Engineer: The target is a DUF3297 family protein from Siculibacillus lacustris, and the sequence may be only one domain of it.

Target sequence: MTDTPIPTEDTAADAAPADAAVAVETPPDRLAADPSSPYFNADFLQRGVGVRFKGVEKFNVEEYCVSESWVRLPVGKGTDRRGRPLLIKLTGDVEVWFK

The binder is a 94-residue minibinder built from helices.

Starting binder sequence: SEEEEEEEEAFMLRIMRWIITAFRRRLNGKSMPSARAYRRMLRILRRMLRILRKMSRRNRRNRRRARRIRRLIRRLIRRQEAALEEAEEAEEQQ

Folding the sequences together gives this model.
């Protein structure tokens, strides 16, 4: 073994788990567009995920969780100090599909 | 409808910008990615170029955003191709 002190899962996170992610027919339970989030996944995001919240398709969903029944959406055009959109969390039925 | 198409294109362009941001942060970070990680990022970037080619871009604003994003992607691909070659050489010398 090499002298790598960090967990080798850096490679696993980088290597998408992820041939599986490319083949997956259903979007993940939770997905975030914010790269700082542990739920960020570029493979899923680039495929395009449709989100329906309480029966209405939403086009600007920054994060969702199906099992916990919520979405995070931008609030108007406001941003924080780092330029990220201000978000609001709304609870309700969430459906997702790959486009 | 045309309005929905324009919103979907705008959202995809925003997603691509976030992906570019994430990849830049990884490339500027303390730990160097493995060769496998570089190959994954390149695959994603090249796929994004293909998606951009197929966008209708009927909206003038979306056309300008797509052009800017295409330029950023090409710069990032070039940077990563050089880094990948170094990473592959390092692995062969182990």
């Amino acid at each position: 073994m090499t002298d790598t002190p960090i967990p080798t899962e850096d490679t696993a996170a980088d290597a998408a788990p992820a041939d599986a992610a490319v083949a997956v027919e259903t979007p993940p339970d939770r997905l975030a567009a914010d790269p700082s989030s542990p739920y960020f996944n570029a493979d899923f995001l680039q495929r395009g995920v449709g989100v329906r919240f309480k029966g209405v398709e939403k086009f600007n969903v920054e994060e969702y969780c199906v099992s916990e029944s919520w979405v995070r959406l931008p609030v108007g055009k406001g941003t924080d100090r780092r330029g990220r959109p201000l978000l609001i969390k709304l609870t309700g039925d969430v459906e997702v599909w790959f486009k | 409808s045309e309005e929905e198409e324009e919103e979907e294109e705008a959202f995809m362009l925003r997603i691509m910008r976030w992906i570019i941001t994430a990849f830049r942060r990884r490339l500027n970070g303390k730990s160097m990615p493995s060769a496998r990680a570089y190959r994954r990022m390149l695959r994603i970037l090249r796929r994004m170029l293909r998606i951009l080619r197929k966008m209708s871009r009927r909206n003038r604003r979306n056309r300008r955003r797509a052009r800017r994003i295409r330029r950023l992607i090409r710069r990032l691909i070039r940077r990563q191709e050089a880094a990948l070659e170094e990473a592959e050489e390092a692995e062969e010398q182990q």

What does the site look like?

Analyst: It joins a short helix, from Ala42 to Arg47 of the target, to the loops and strand beside it. Greasy surface comes from Ala33, Pro35, Phe40, Leu45, Phe59 and Val61. Acidic side chains sit among it, namely Asp43, Glu57 and Glu62, with Lys99 as a basic spot. The binder's helix 1 covers most of this: Phe11 lies on Asn60 and Val61, Ile19 on Phe40 and Ala42, and Glu8 pairs with Lys99. Helix 2 adds Arg40, which forms a salt bridge with Asp43, and Arg47, which hydrogen-bonds to Gln46. Everything said here about structure or binding comes from computer prediction, not from measurement, so real binding remains unknown.

Engineer: The starting design is the working design. The first step is R25K, on helix 1. What happens?

Analyst: It is predicted to be tolerated, with no real change in rank, so the working design stays as it is. Arg25 only grazes the target's Ser36, and Lys25 has no lasting contact. Both are positively charged, which may be why the swap costs so little.

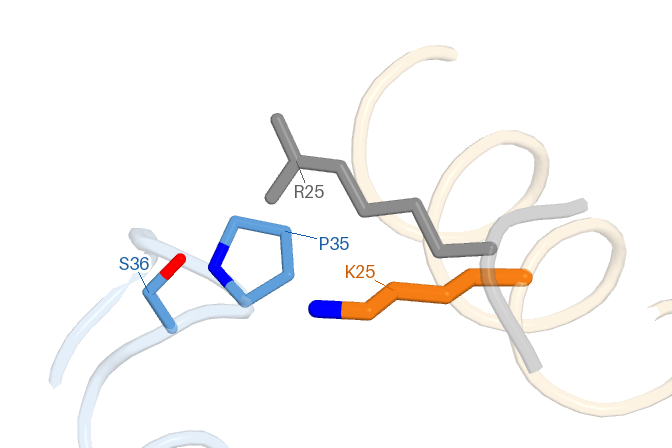
R25K with target residues Pro35 and Ser36; the old side chain is gray, the new one orange and the target blue. These views use one predicted model apiece and draw its polar contacts as dashes; the text goes by what most predictions agree on, which may be fewer bonds.

Engineer: The next step puts an aromatic at the same place: R25Y.

Analyst: This one is predicted to be strongly damaging, and it is dropped. The model no longer settles on a reliable way of binding. Losing a glancing touch on Ser36 hardly accounts for that. Tyrosine lacks the positive charge that arginine and lysine share, which is a possible reason.

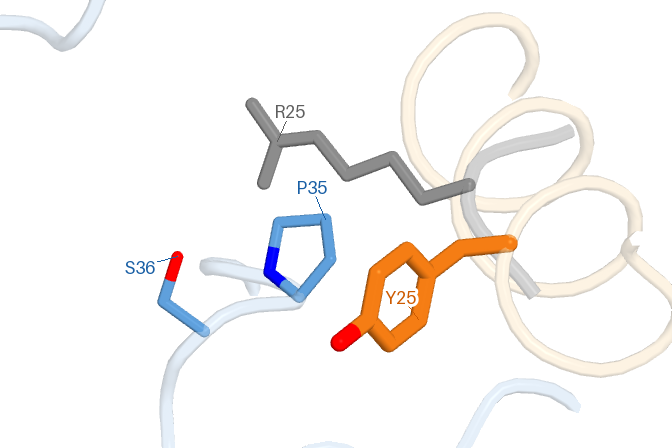
R25Y beside target residues Pro35 and Ser36.

Engineer: On helix 2, what does R47M do?

Analyst: Predicted affinity falls, and Arg47 is kept. Arg47 lies along the target's Gln46 and hydrogen-bonds to it. With Met47 the predicted complex becomes unreliable. Methionine's side chain cannot make that hydrogen bond, which probably contributes.

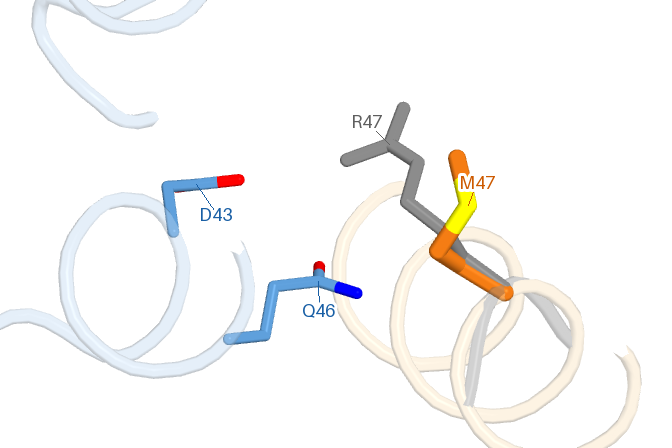
R47M laid onto the earlier design's pose, with target residues Asp43 and Gln46.

Engineer: Back on helix 1, one turn or so from the end, the step is R26A.

Analyst: It ranks far lower, so Arg26 remains. Arg26 has no steady contact with the target, yet the variant loses its dependable pose. The contacts do not explain this result.

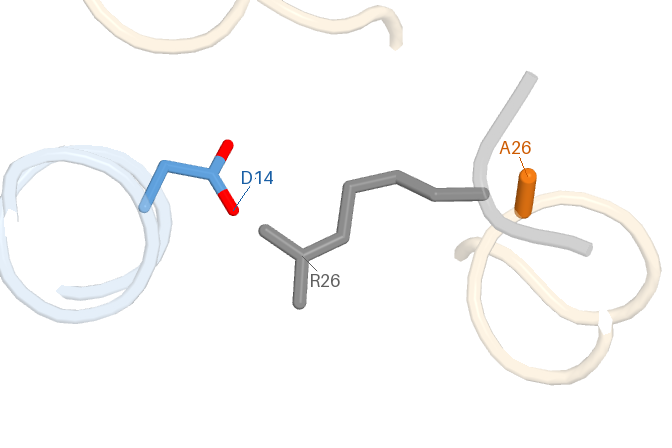
R26A laid onto the earlier design's pose, with target residue Asp14.

Engineer: Now two mutations arrive together: E7K on helix 1 and R47E on helix 2.

Analyst: The pair is predicted to be damaging and is not carried forward. Glu7 just brushes the target's Phe59, while Arg47 holds Gln46; with both changed, neither has a trustworthy placement. Each mutation reverses a charge, but the step cannot say which one does the harm.

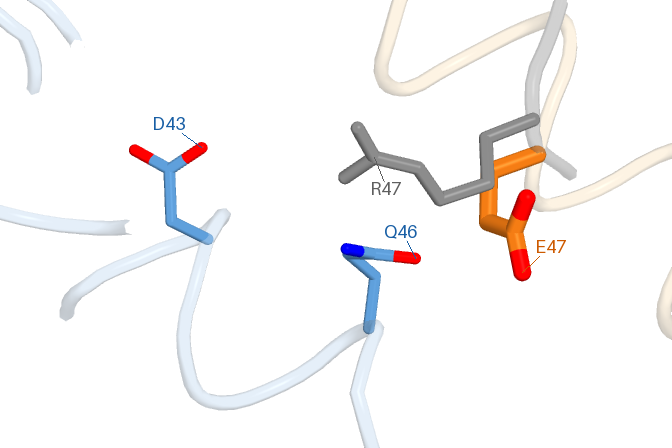
The R47E half of the pair, with target residues Asp43 and Gln46.

Engineer: The working design is still the starting one. Next is L42I, on helix 2.

Analyst: Predicted affinity rises, and L42I joins the working design. Neither Leu42 nor Ile42 has a steady contact with the target. The one visible gain is nearby, where the binder's Met48 now rests on Gln46. Leucine and isoleucine are equally greasy and the same size, so any benefit is probably indirect.

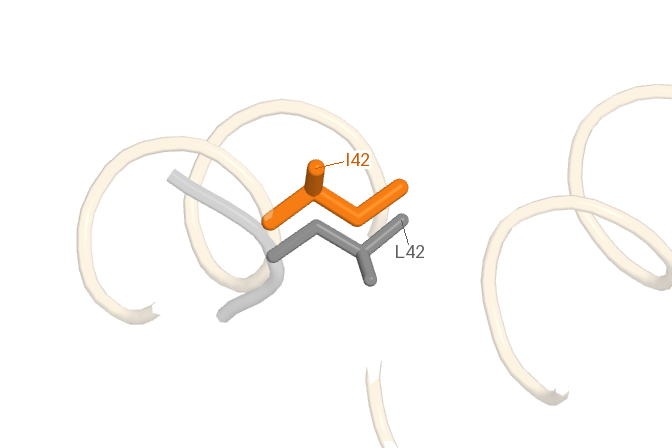
L42I, with no target residue close enough to be drawn.

Engineer: With Ile42 in place, the step is F11Y, on helix 1.

Analyst: Here it is predicted to be severely damaging, so Phe11 stays. Phe11 lies against the target's Asn60, and with Tyr11 the model gives no reliable pose. Tyrosine adds only a hydroxyl to the same ring, and the contacts do not show why that should cost so much.

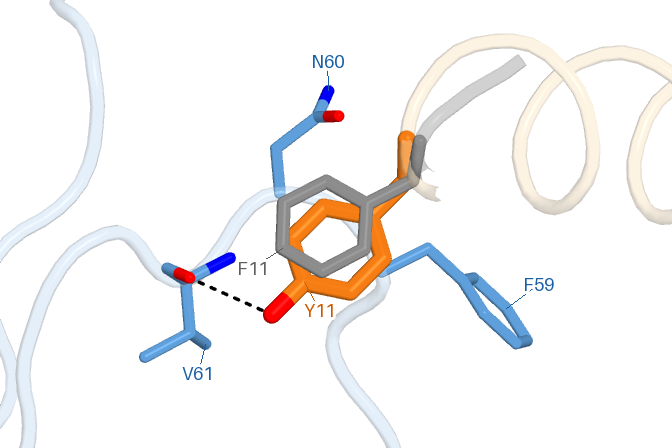
F11Y with target residues Phe59, Asn60 and Val61.

Engineer: What about M48L, on helix 2?

Analyst: It ranks far lower and is rejected. Met48 packs against the target's Gln46, but the model cannot place Leu48 with any confidence. Leucine is also greasy, though shorter, so a small loss of reach is conceivable. The size of the drop remains unexplained.

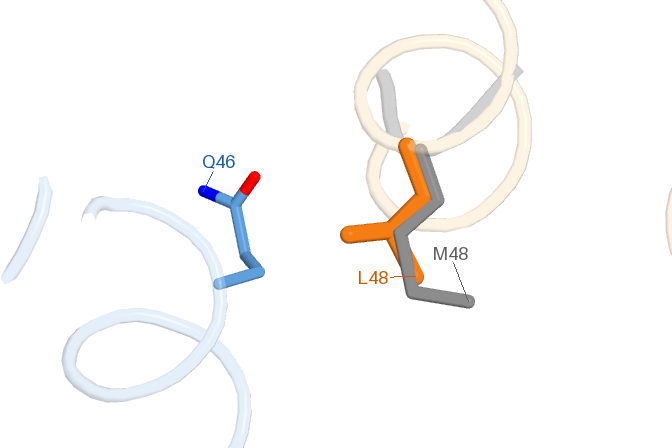
M48L laid onto the earlier design's pose, with target residue Gln46.

Engineer: The working design still carries just L42I. The step is M12T, on helix 1.

Analyst: Predicted affinity falls, and Met12 is retained. Met12 makes light contact with the target's Leu45, Gln46 and Gly48, and Thr12 keeps none of it steadily. Threonine is shorter and more polar, which likely suits this spot less well. Glu8 also moves out of range of Glu57, a like-charged neighbor, but that does not rescue the design.

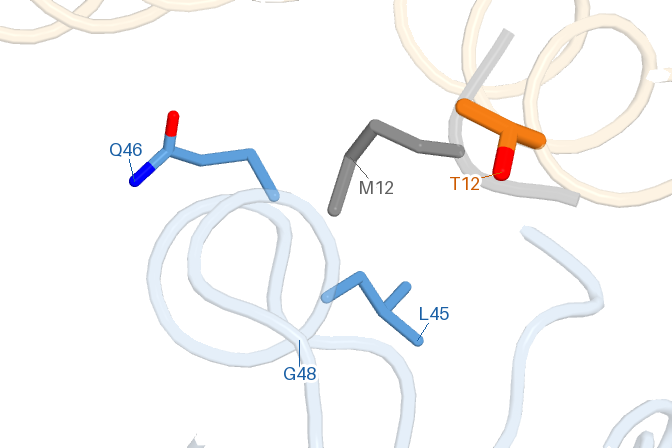
M12T with target residues Leu45, Gln46 and Gly48.

Engineer: Then W18K, replacing a large aromatic in the middle of helix 1 with a charged side chain.

Analyst: It is predicted to be highly advantageous and enters the working design beside L42I. Trp18 lies over the target's Asp34 and Pro35. Lys18 stays on Pro35, reaches Ala33 and forms a salt bridge with Glu62. Pairing opposite charges there is a likely reason for the gain. Elsewhere, Glu8 now packs on Lys99 and Phe11 on Phe59.

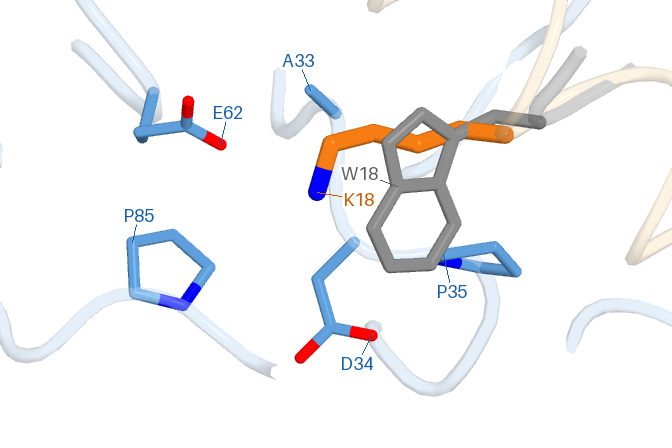
W18K with target residues Ala33, Asp34, Pro35, Glu62 and Pro85.

Engineer: With Lys18 and Ile42 in place, what does E7W do, near the start of helix 1?

Analyst: It makes next to no difference to the predicted ranking, so Glu7 is left alone. Glu7 packs on the target's Phe59, and Trp7 does the same. A larger aromatic partner for Phe59 looks reasonable, but it adds no new contact.

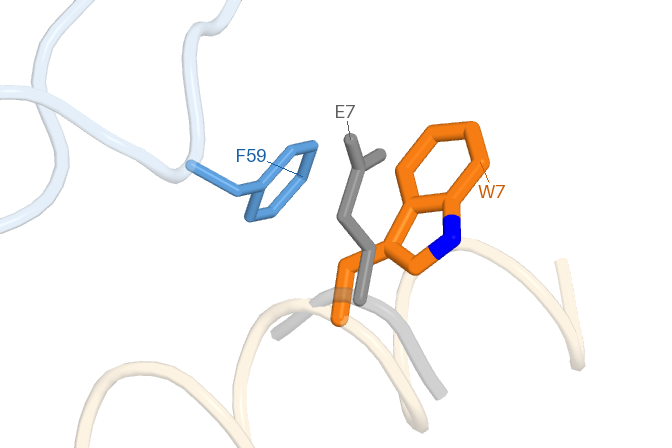
E7W with target residue Phe59.

Engineer: And R40M, on helix 2?

Analyst: It is predicted to be damaging, and Arg40 is kept. Arg40 forms a salt bridge with the target's Asp43, hydrogen-bonds to the backbone of Ala16 and lies on Ala18. Met40 holds none of these, presumably in part because it has no charge to offer Asp43. Glu8 also loses its packing on Lys99, and Ile44 its packing on Gln46.

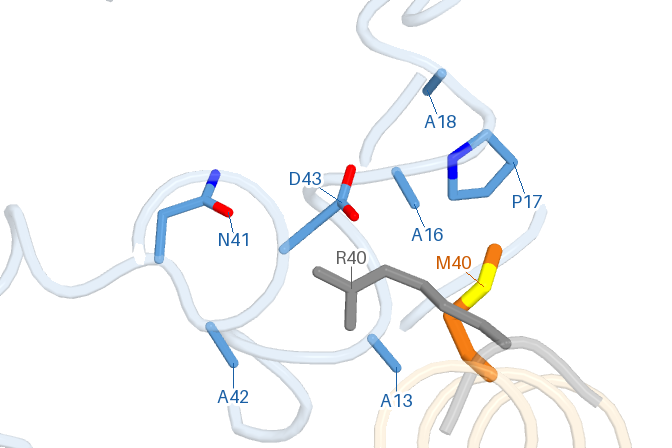
R40M with target residues Ala13, Ala16, Pro17, Ala18, Asn41, Ala42 and Asp43.

Engineer: The next step pairs A22N with R26N, both on helix 1.

Analyst: Together they rank lower, and neither is adopted. Asn22 still touches the target's Pro35 and Phe40, as Ala22 does, and position 26 has no steady contact either way. However, the binder shifts on the target and Glu8 loses its packing on Lys99. Polar asparagine may be a poorer match for Pro35 and Phe40, but the two mutations cannot be separated.

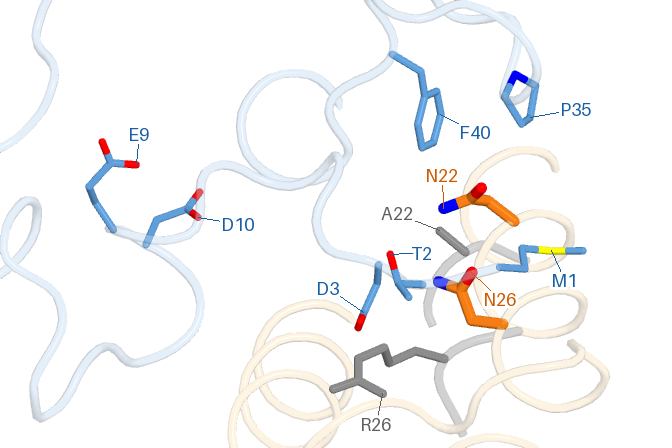
A22N and R26N with target residues Met1, Thr2, Asp3, Glu9, Asp10, Pro35 and Phe40.

Engineer: Another pair: F11K on helix 1 and P33E in the loop between helices 1 and 2.

Analyst: The combination is predicted to be very damaging and is discarded. Phe11 packs on the target's Phe59, Asn60 and Val61, whereas Pro33 has no steady contact. With both changed, no credible pose remains. Putting a charge against Phe59 and Val61 is a plausible cause, though P33E could contribute.

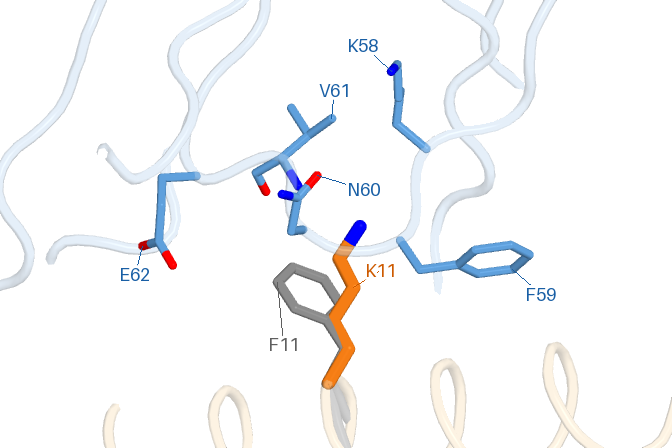
F11K laid onto the earlier design's pose, with target residues Lys58, Phe59, Asn60, Val61 and Glu62.

Engineer: The working design has L42I and W18K. Now E7L and A22G come together, both on helix 1.

Analyst: The pair is predicted to be advantageous, and both mutations are carried forward. Leu7 packs on the target's Phe59, as Glu7 does. Gly22 gives up the contact with Phe40 and only skims Pro35. The binder shifts, and Arg25 gains a hydrogen bond to Ser36. Greasy leucine should suit Phe59, but the gain belongs to the pair and cannot be divided.

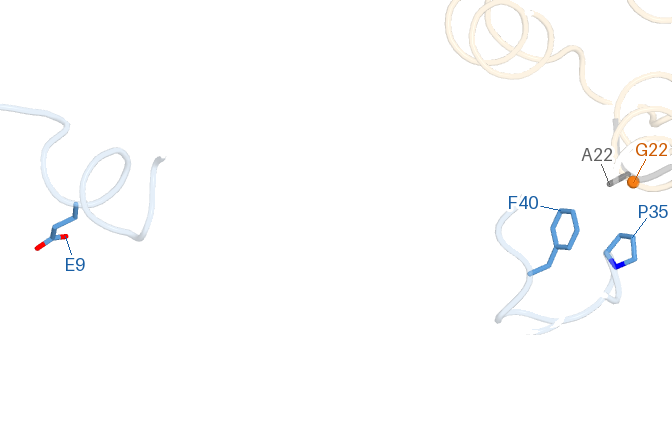
The A22G half of the pair, with target residues Glu9, Pro35 and Phe40.

Engineer: In this new context, F11Y is tried again.

Analyst: This time it is predicted to be tolerated, with little change in rank, so Phe11 stays. Tyr11 keeps the packing on the target's Phe59, Asn60 and Val61, and its side chain hydrogen-bonds to the backbone of Val61. Meanwhile Arg14 trades its salt bridge with Glu62 for a hydrogen bond to the backbone of Phe59. These gains and losses may roughly cancel.

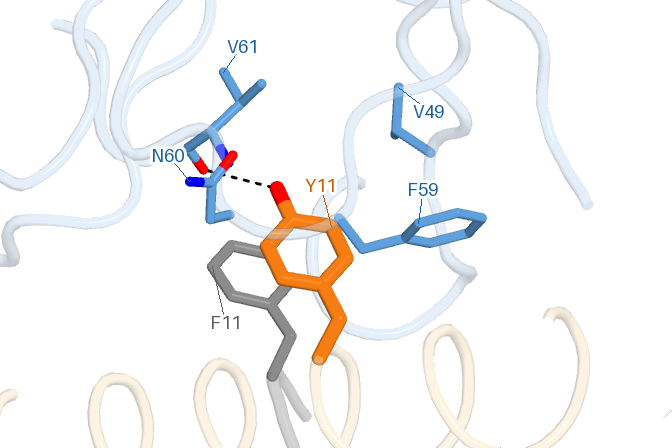
F11Y with target residues Val49, Phe59, Asn60 and Val61.

Engineer: What does R47W do on helix 2?

Analyst: Predicted affinity falls steeply, and Arg47 is retained. Arg47 rests on the target's Gln46, while Trp47 leaves the model without a dependable pose. Tryptophan is bulky and uncharged, so it may be a poor replacement here.

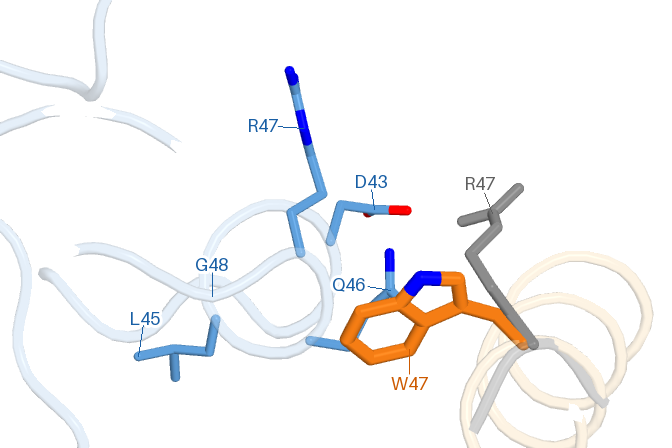
R47W laid onto the earlier design's pose, with target residues Asp43, Leu45, Gln46, Arg47 and Gly48.

Engineer: The next pair is A37T on helix 2 and E92A on helix 3.

Analyst: The predictions see it as neutral, and the working design does not change. Thr37 gains only a faint touch on the target's Thr11, and position 92 has no steady contact before or after. So little changes at the interface that a flat result is unsurprising.

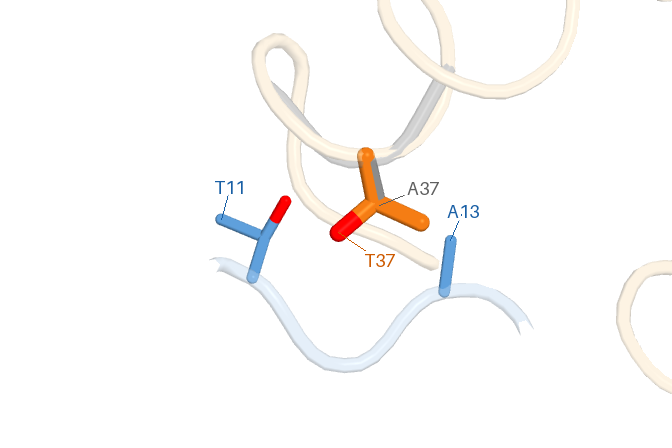
A37T, with the old binder laid onto the new pose and target residues Thr11 and Ala13.

Engineer: And F11Y once more, now with E88A on helix 3?

Analyst: The pair ranks level with the working design and is not adopted. Tyr11 again packs on the target's Phe59, Asn60 and Val61 and hydrogen-bonds to the backbone of Val61. Arg14 makes the same trade as before, and Glu4 loses its packing on Phe59. Position 88 has no steady contact in either form. Again, gains and losses may offset each other.

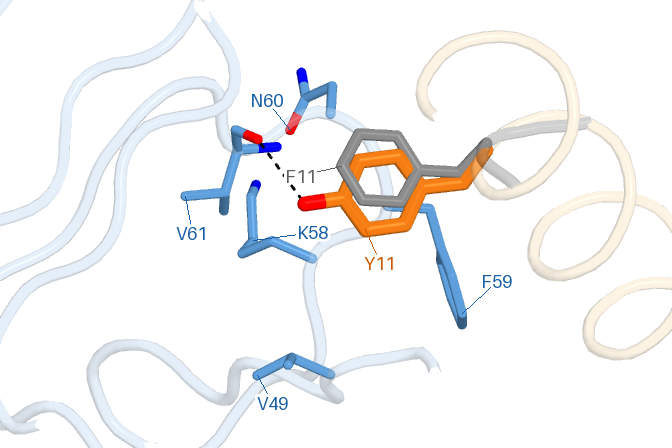
F11Y, with the old binder laid onto the new pose and target residues Val49, Lys58, Phe59, Asn60 and Val61.

Engineer: Which design ranks highest overall?

Analyst: The one carrying E7L, W18K, A22G and L42I. It is predicted to be far better than the starting design, and its modelled interface is confident.

Final binder sequence: SEEEEELEEAFMLRIMRKIITGFRRRLNGKSMPSARAYRRMIRILRRMLRILRKMSRRNRRNRRRARRIRRLIRRLIRRQEAALEEAEEAEEQQ

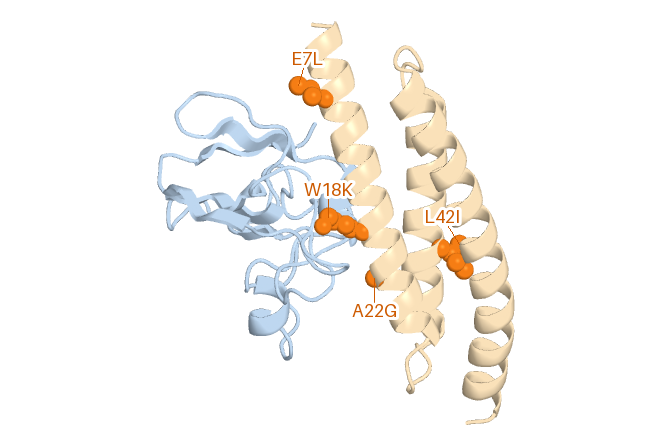
The whole final complex, with the target pale blue, the binder pale orange and the side chains that differ from the start as orange spheres.

Engineer: What, then, does this target want from a binder?

Analyst: The predictions favor a greasy helix 1 with charges placed opposite the target's own. Position 11 needs an aromatic against Phe59, Asn60 and Val61. Phenylalanine is the safer choice, since tyrosine is harmful in one context and neutral in a later one; lysine fails, though only tested alongside P33E. Position 7 also meets Phe59, where tryptophan matches glutamate and leucine appears in a winning pair. Ile15, Ile19 and Phe23 cover Leu45, Phe40 and Ala42, but are never varied. Methionine is favored over threonine at position 12.

The clearest single lesson is position 18, where lysine, paired with Glu62 and lying on Ala33 and Pro35, is strongly favored over tryptophan. Arginine at position 40 plays a similar part opposite Asp43, and methionine is a poor substitute. At position 47, beside Gln46, arginine outranks methionine and tryptophan, and glutamate also fares badly, though paired with E7K. At position 25 a positive charge seems to matter more than the exact side chain. Met48, also on Gln46, is best left alone.

Some results call for caution. Arg26 has no steady contact, yet replacing it with alanine is costly, so a residue that looks idle may not be. At position 22, small glycine appears in a winning pair and polar asparagine in a losing one, and neither is tested alone. What to avoid, then, is removing the positive charges at 25, 40 and 47, putting a charge against Phe59 and Val61 at position 11, and assuming that a mutation judged in one context will behave the same in another.